# Editing a nanobody against a *Streptomyces* cupin domain-containing protein

The target was a cupin domain-containing protein from an unclassified *Streptomyces*.

Target sequence, possibly a single domain: MEAYEHHFEPGRGERGWFEHPGEDFLYVLEGEILLEVEGEEPLALRAGQSAHHRGEVPHRCRLGGPDGARTLLVIAGS

Starting nanobody (VHH), numbered sequentially: DVQLVESGGGLVQPGGSLRLSCAASESSISLYVMAWYRQGPGEQRELVAVIAPDDHTLYADSVKGRFTISRDNAKNMVYLLMSNLRPEDTAVYYCNRLLGTPWGQGTQVTVSS

This is the structural model for those sequences.
Amino acid sequence: MEAYEHHFEPGRGERGWFEHPGEDFLYVLEGEILLEVEGEEPLALRAGQSAHHRGEVPHRCRLGGPDGARTLLVIAGS
Amino acid sequence: DVQLVESGGGLVQPGGSLRLSCAASESSISLYVMAWYRQGPGEQRELVAVIAPDDHTLYADSVKGRFTISRDNAKNMVYLLMSNLRPEDTAVYYCNRLLGTPWGQGTQVTVSS
């Protein structure tokens, strides 16, 4: 099981979609993130909120607000 | 920085249970993602379980269904309930903020075969 901290800056280009085996746990440290999972409505997450989803379904994070954001990502079951 | 003290380790037979405790001081853990790690003999420290302030959790596959992480923000405590223990669960267990430093002394869990 691996953990990462990610930083999002305003004005950066969008990242592509990701998929991988296992489960994802996403936690917003600061700012607001829009979590997109294919086939689902986008989910806005602000500081203090988390989400859990299957890694195999295409997903990505992007800024949900005008400021930067920071997140923790944990991946289990690689 | 948060100060962390792990306790509740010991010697247990395979199939047994233990509950580990993590007492935090100096700062509240209420806004942190908290984690349990473990380090077996000659191994690198590995992440075992995480819990968010809103109680969302995730577990390593090796412990899923056997271990339960929980937290009590009012008491500034984190717990790890370990069930159906196996010899491969033998390790020093550490509590910390996810990706945090420094480390406490840990608590030794030994599962005799």
């Amino acid at each position: 099981m691996e953990a990462y901290e990610h930083h999002f800056e305003p004005g950066r280009g969008e990242r592509g979609w990701f998929e991988h085996p296992g489960e994802d746990f996403l936690y917003v440290l600061e700012g607001e993130i829009l979590l997109e999972v294919e086939g689902e409505e986008p989910l806005a997450l602000r500081a203090g909120q988390s989400a859990h989803h299957r890694g195999e379904v295409p997903h990505r994070c992007r800024l949900g607000g005008p400021d930067g954001a920071r997140t923790l990502l944990v991946i289990a079951g690689s | 920085d948060v100060q962390l003290v792990e306790s509740g380790g010991g010697l247990v037979q395979p199939g047994g249970s233990l509950r580990l405790s993590c007492a935090a001081s100096e700062s509240s853990i209420s806004l942190y993602v908290m984690a349990w790690y473990r380090q077996g003999p000659g191994e690198q420290r590995e992440l075992v379980a995480v819990i968010a302030p809103d109680d969302h959790t995730l577990y390593a596959d090796s412990v899923k269904g056997r271990f339960t992480i929980s937290r009590d923000n009012a008491k500034n405590m984190v717990y790890l309930l370990m069930s159906n223990l196996r010899p491969e669960d033998t390790a020093v267990y550490y509590c910390n903020r996810l990706l945090g430093t420094p480390w406490g002394q840990g608590t030794q869990v030994t599962v005799s075969s």

All structures and effects on binding described here were predicted by computation, not measured.

## Candidate 1: Leucine in place of Pro53

The first edit put leucine in place of Pro53, a residue in the nanobody's CDR2 loop that rested against target Tyr27. It was computed to be strongly unfavorable, and the starting design remained the current lead. No reliable binding pose emerged, so any explanation is tentative, but proline's compact ring may have shaped the loop to fit the tyrosine.

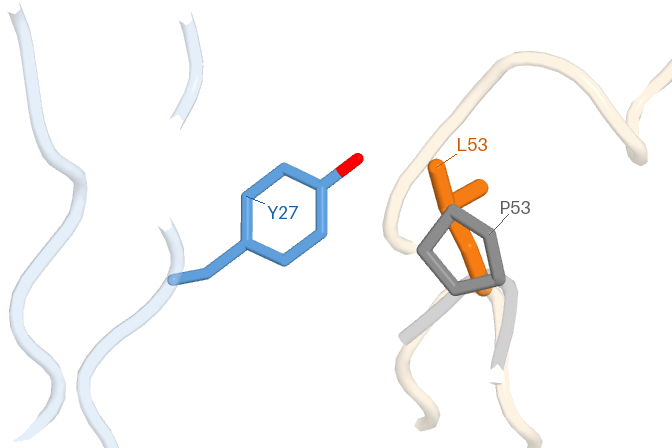
Leucine (orange) in place of nanobody Pro53 (gray), with target Tyr27 in blue. In every panel, a dashed line is a polar contact in that particular model; the text goes by what most predictions agree on, which may be fewer bonds.

## Candidate 2: Glutamine in place of Leu58

Leu58 of CDR2, here changed to glutamine, lay across target Met1, Glu23, Phe25, Val74 and Ala76. The computed effect was unfavorable. Glutamine kept only the contacts with Met1 and Ala76. Nanobody Thr57 gained a backbone hydrogen bond to target His52, but nanobody Lys64 lost its salt bridge to target Glu23. A polar amide probably suited this largely nonpolar patch poorly.

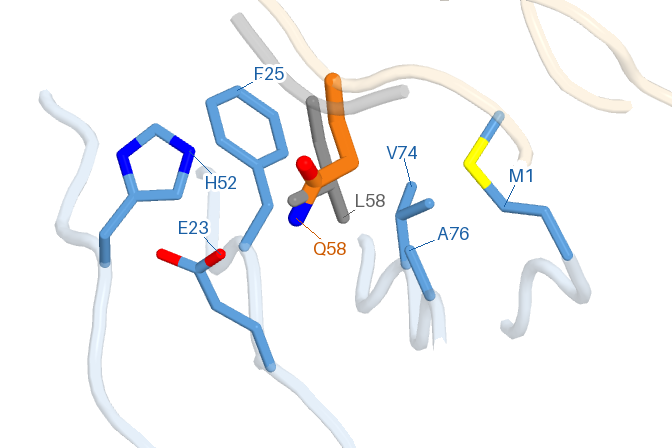
Glutamine in place of Leu58, with target Met1, Glu23, Phe25, His52, Val74 and Ala76.

## Candidate 3: Isoleucine in place of Leu58

Isoleucine was tried in place of the same leucine, on the patch around target Phe25 and Val74. This edit was computed to be favorable and was carried forward in the current lead. Ile58 touched the same target residues as leucine had, so the contacts alone did not explain the gain. Branching nearer the backbone may have improved the fit while preserving hydrophobicity.

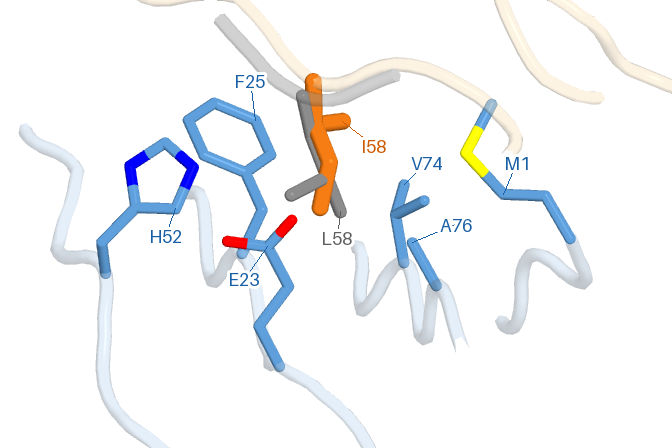
Isoleucine in place of Leu58, with target Met1, Glu23, Phe25, His52, Val74 and Ala76.

## Candidate 4: Asparagine in place of Leu31

In the current lead, Leu31 of CDR1 only grazed target Tyr27. Asparagine in its place was computed to be roughly neutral and was not kept. Asn31 made no consistent contact with the target, suggesting that the leucine side chain had contributed little.

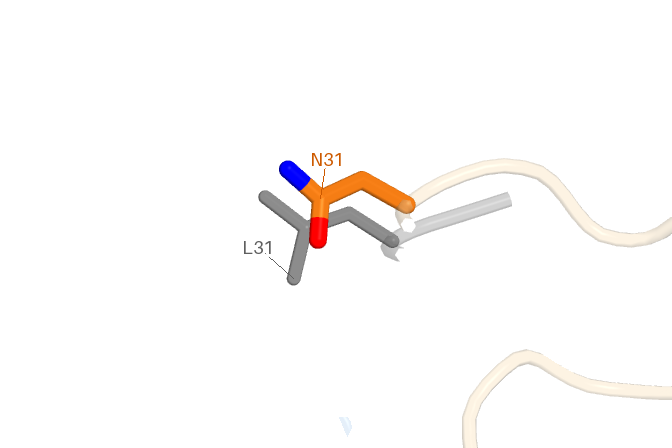
Asparagine in place of Leu31, with no target residue near enough to show.

## Candidate 5: Phenylalanine in place of Ile58

This candidate carried phenylalanine in place of Ile58, which covered target Met1, Glu23, Phe25, Val74 and Ala76. The result was computed to be strongly unfavorable. The ring kept those partners and also reached target Asp24, while nanobody Val50 lost contact with target Val74. A bulky, flat side chain seemingly fitted less well despite its longer reach.

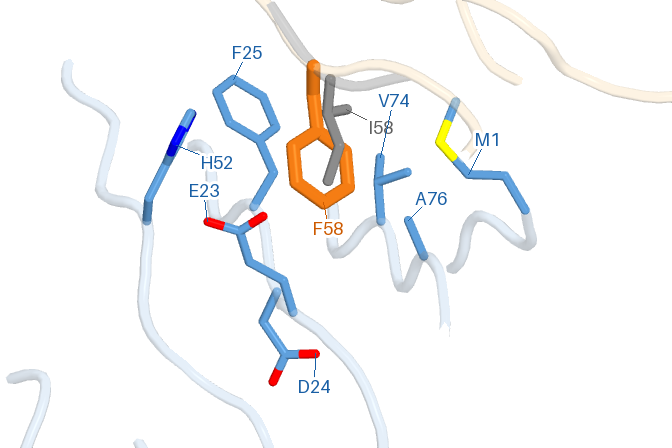
Phenylalanine in place of Ile58, with target Met1, Glu23, Asp24, Phe25, His52, Val74 and Ala76.

## Candidate 6: Serine in place of Pro53

Serine went in place of Pro53, the nanobody residue leaning on target Tyr27. Against the current lead, it was computed to be highly unfavorable. Ser53 formed a hydrogen bond to the tyrosine, but nanobody Val50 no longer met target Val74. The new bond apparently could not replace proline's packing or its restraint on the backbone.

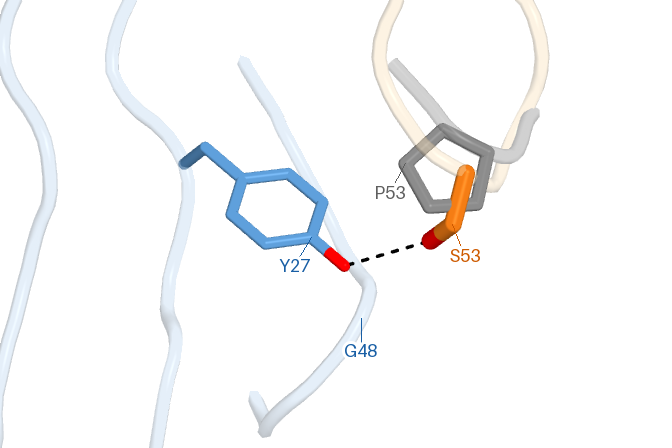
Serine in place of Pro53, beside target Tyr27 and Gly48.

## Candidate 7: Tryptophan in place of Leu98

In CDR3, Leu98 sat against target Ala3 and Leu72. Tryptophan in its place was computed to be strongly unfavorable. The nanobody could not be positioned on the target with confidence, leaving the new contacts unknown. The large indole may have been a poor match for a space that suited leucine.

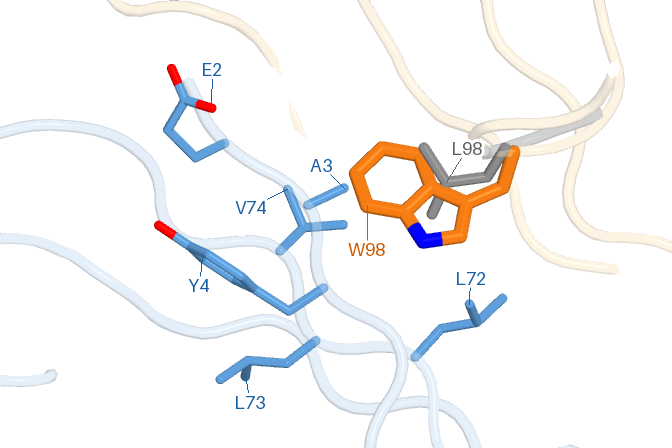
Tryptophan in place of Leu98, overlaid on the current lead's pose, with target Glu2, Ala3, Tyr4, Leu72, Leu73 and Val74.

## Candidate 8: Lysine in place of Tyr59

The next edit put lysine in place of Tyr59, a CDR2 residue that brushed target Met1 and Ala76. Its computed effect was about neutral, and the current lead stood. Lys59 made the same marginal contacts, so the position probably lay too far toward the interface's edge for a new charge to matter.

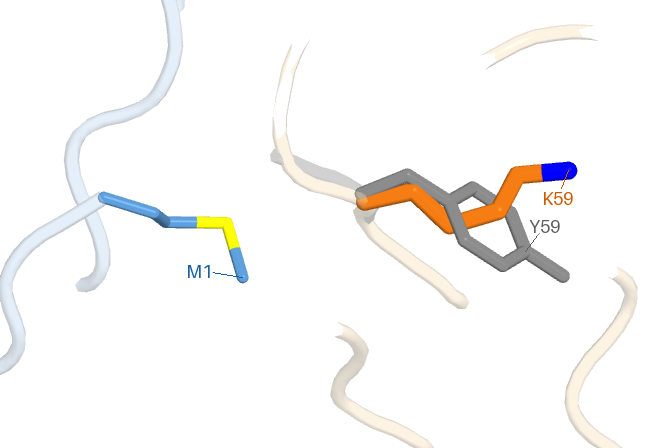
Lysine in place of Tyr59, near target Met1.

## Candidate 9: Phenylalanine in place of Tyr59

Phenylalanine in place of Tyr59 removed just the hydroxyl from a residue in faint contact with target Met1 and Ala76. It was computed to make little difference and was not adopted. The contacts stayed faint, and together with the lysine result this suggested that neither hydroxyl nor ring was needed.

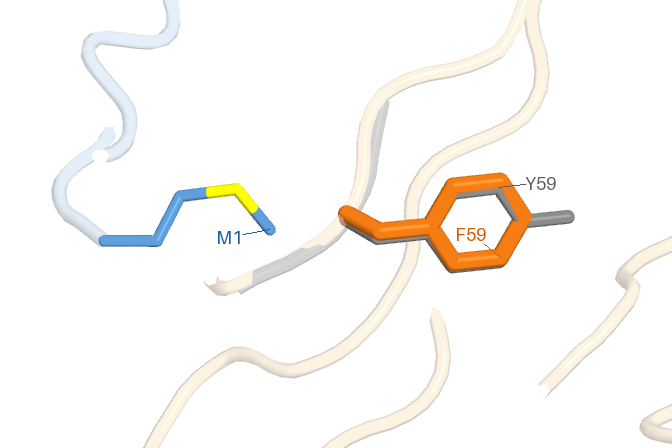
Phenylalanine in place of Tyr59, near target Met1.

## Candidate 10: Valine in place of Leu98

Valine in place of Leu98 shortened the CDR3 side chain that spanned target Ala3 and Leu72. The edit was computed to be highly unfavorable. Val98 still reached Leu72 but not Ala3, and nanobody His56 lost its hydrogen bond to target Ser50. Since larger and smaller replacements both fared badly, the site probably depended on leucine's length and shape.

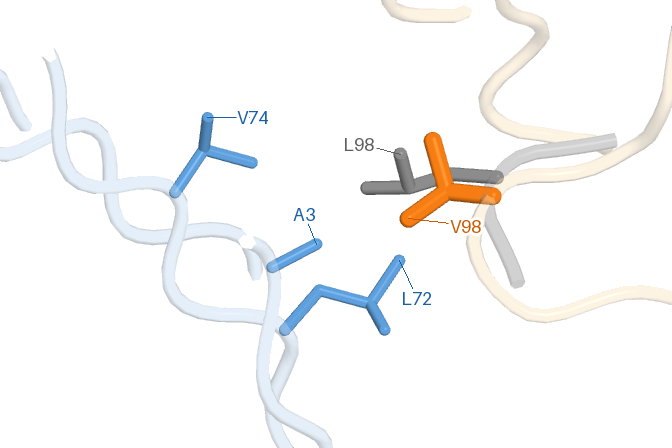
Valine in place of Leu98, with target Ala3, Leu72 and Val74.

## Candidate 11: Leucine in place of Pro53

Leucine was again put in place of Pro53, which lay on target Tyr27, this time in a nanobody carrying Ile58. The computed outcome was strongly unfavorable. Once more there was no dependable model of the complex, implying that isoleucine at position 58 had not made the proline dispensable.

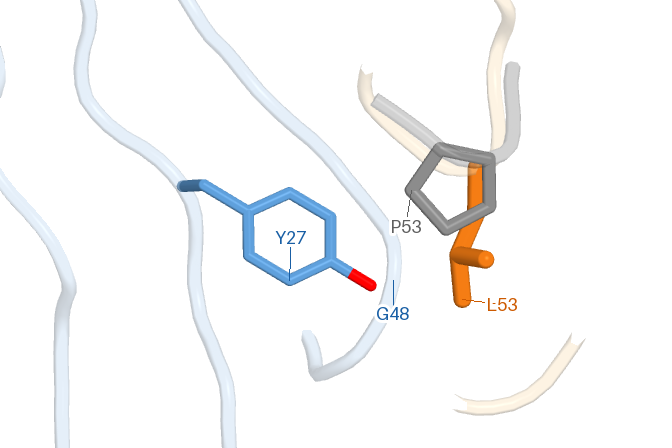
Leucine in place of Pro53, beside target Tyr27 and Gly48.

## Candidate 12: Histidine in place of Ile58

Histidine in place of Ile58 altered the side chain facing target Met1, Glu23, Phe25, Val74 and Ala76. This was computed to be unfavorable by a wide margin. The pose was too uncertain to interpret, but histidine is both polar, like glutamine, and aromatic, like phenylalanine, and neither property appeared to suit the patch.

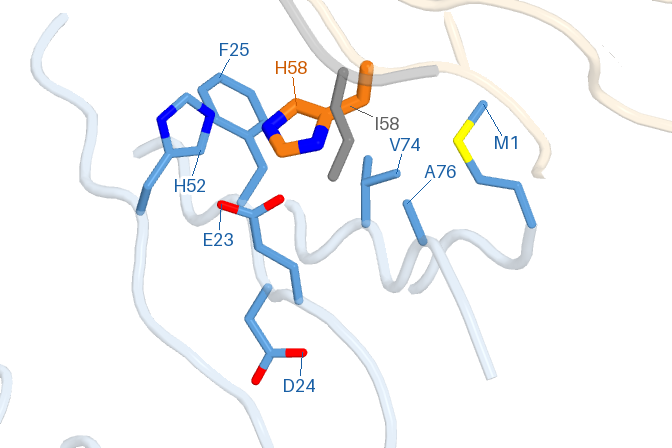
Histidine in place of Ile58, with target Met1, Glu23, Asp24, Phe25, His52, Val74 and Ala76.

## Candidate 13: Asparagine in place of His56

His56 of CDR2 pressed against target Phe25 and formed a hydrogen bond to target Ser50. Asparagine in its place was computed to be favorable, and it joined Ile58 in the current lead. Asn56 preserved both interactions, so its contacts gave no clear reason for the gain. The smaller amide may have made the same bond with less crowding.

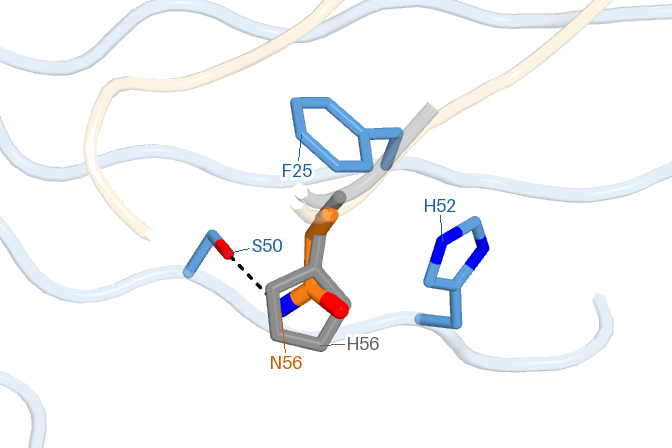
Asparagine in place of His56, with target Phe25, Ser50 and His52.

## Candidate 14: Phenylalanine in place of Ile58

With Asn56 now in the nanobody, phenylalanine was retried in place of Ile58, which still covered target Met1, Glu23, Phe25, Val74 and Ala76. The edit was computed to be unfavorable. Phe58 retained those neighbors and added target Asp24, His52 and Ile75. Nanobody Val50 lost no contact this time, so the ring's own fit was the likelier problem common to both attempts.

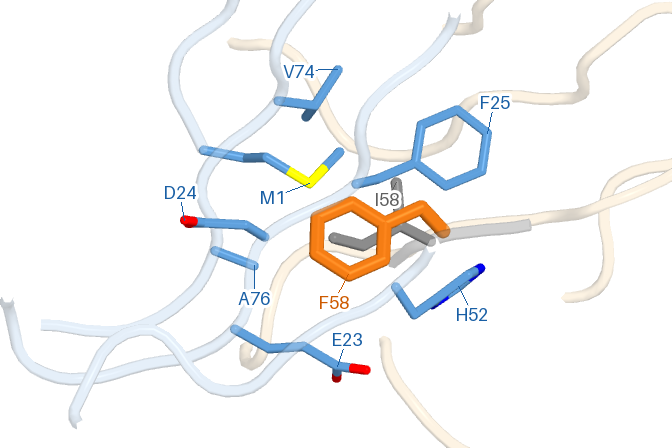
Phenylalanine in place of Ile58, among target Met1, Glu23, Asp24, Phe25, His52, Val74 and Ala76.

## Candidate 15: Proline in place of Asp54

This candidate had proline in place of Asp54, a CDR2 residue hydrogen-bonded to target Ser50. Its computed effect was unfavorable. Pro54 found no stable partner on the target. Nanobody Thr57 and Ala60 also lost interactions present in the current lead, respectively a backbone hydrogen bond to target His52 and packing against target Met1. Beyond removing the carboxylate, proline may have distorted the loop.

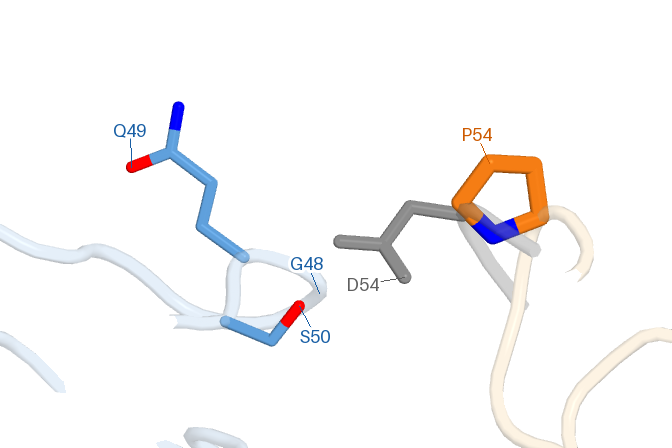
Proline in place of Asp54, with target Gly48, Gln49 and Ser50.

## Candidate 16: Asparagine in place of Asp54

Asparagine in place of Asp54 kept the approximate shape of this partner of target Ser50 while removing its charge. The edit was computed to be unfavorable. Asn54 still made the hydrogen bond, so the contacts left the result unexplained. The carboxylate, absent from both variants at this position, may have been a better acceptor or helped organize the loop.

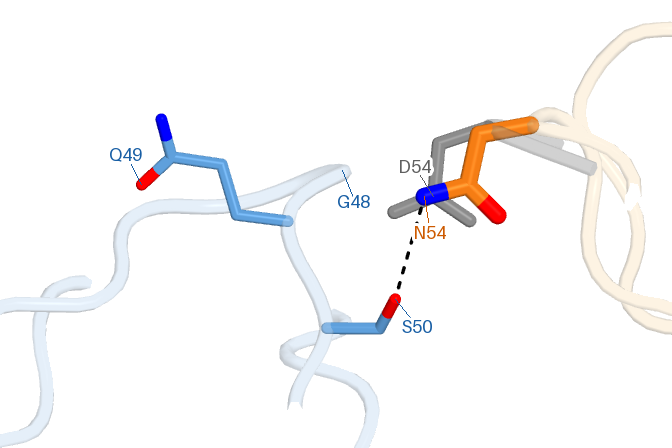
Asparagine in place of Asp54, with target Gly48, Gln49 and Ser50.

## Candidate 17: Valine in place of Leu31

Valine was put in place of Leu31, the CDR1 residue that skimmed target Tyr27. It was computed to be essentially neutral, leaving the current lead unchanged. Val31 touched the tyrosine just as lightly, which, like the earlier asparagine, pointed to a peripheral role for this side chain.

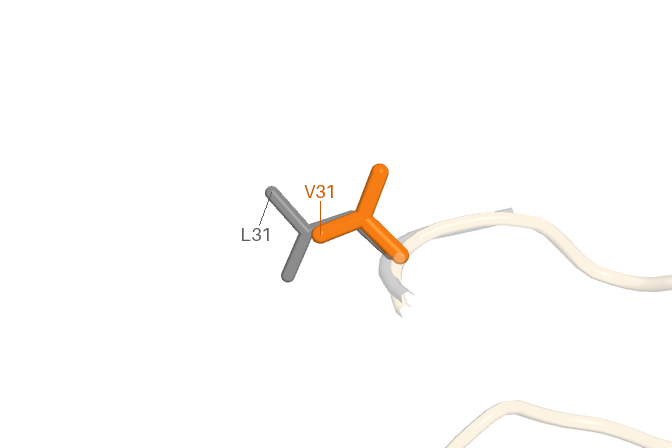
Valine in place of Leu31, with no target residue near enough to show.

## Candidate 18: Tyrosine in place of Pro53

Tyrosine in place of Pro53 introduced an aromatic ring where proline had met target Tyr27. The outcome was computed to be strongly unfavorable. No trustworthy pose was found, but the result agreed with those for leucine and serine in suggesting that the loop relied on proline's compactness and rigidity.

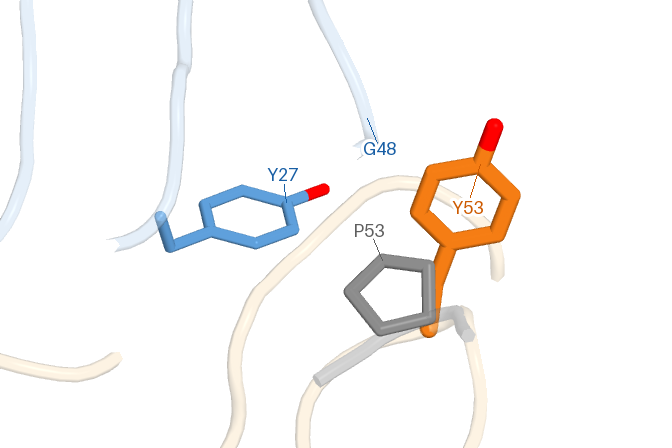
Tyrosine in place of Pro53, beside target Tyr27 and Gly48.

## The final design and the target's preferences

The best design was candidate 13, with isoleucine in place of Leu58 and asparagine in place of His56. It was computed to be far more favorable than the starting nanobody, although its interface was predicted with only moderate confidence.

Final sequence: DVQLVESGGGLVQPGGSLRLSCAASESSISLYVMAWYRQGPGEQRELVAVIAPDDNTIYADSVKGRFTISRDNAKNMVYLLMSNLRPEDTAVYYCNRLLGTPWGQGTQVTVSS

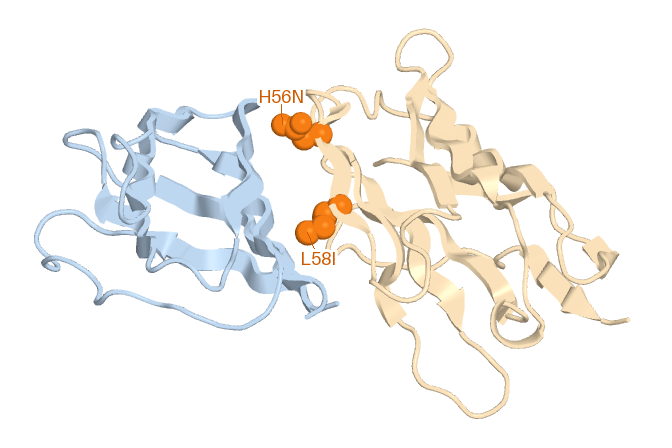
The final complex, with the target in pale blue, the nanobody in pale orange and its edited side chains, Asn56 and Ile58, as orange spheres.

The predictions favored a binder that covered the target's strands mainly through CDR2. Position 58 called for a medium-sized aliphatic side chain, with isoleucine the best tried, on the patch around target Phe25 and Val74. Proline was preferred at 53, against target Tyr27, and aspartate at 54 and asparagine at 56 supplied hydrogen bonds to target Ser50. In CDR3, position 98 favored leucine against target Ala3 and Leu72.

Nanobody Val33, Leu47, Val50, Ala52, Ala60 and Leu99 added nonpolar packing, Thr57 a backbone hydrogen bond and Lys64 a salt bridge, although none was tested by an edit. Positions 31 and 59 tolerated the replacements tried without benefiting from them.

The predictions argued against polar or aromatic residues at nanobody position 58, replacing Pro53, removing the carboxylate of Asp54, and enlarging or shortening Leu98. They favored modest changes of shape that preserved existing interactions over bulkier side chains that merely touched more of the target.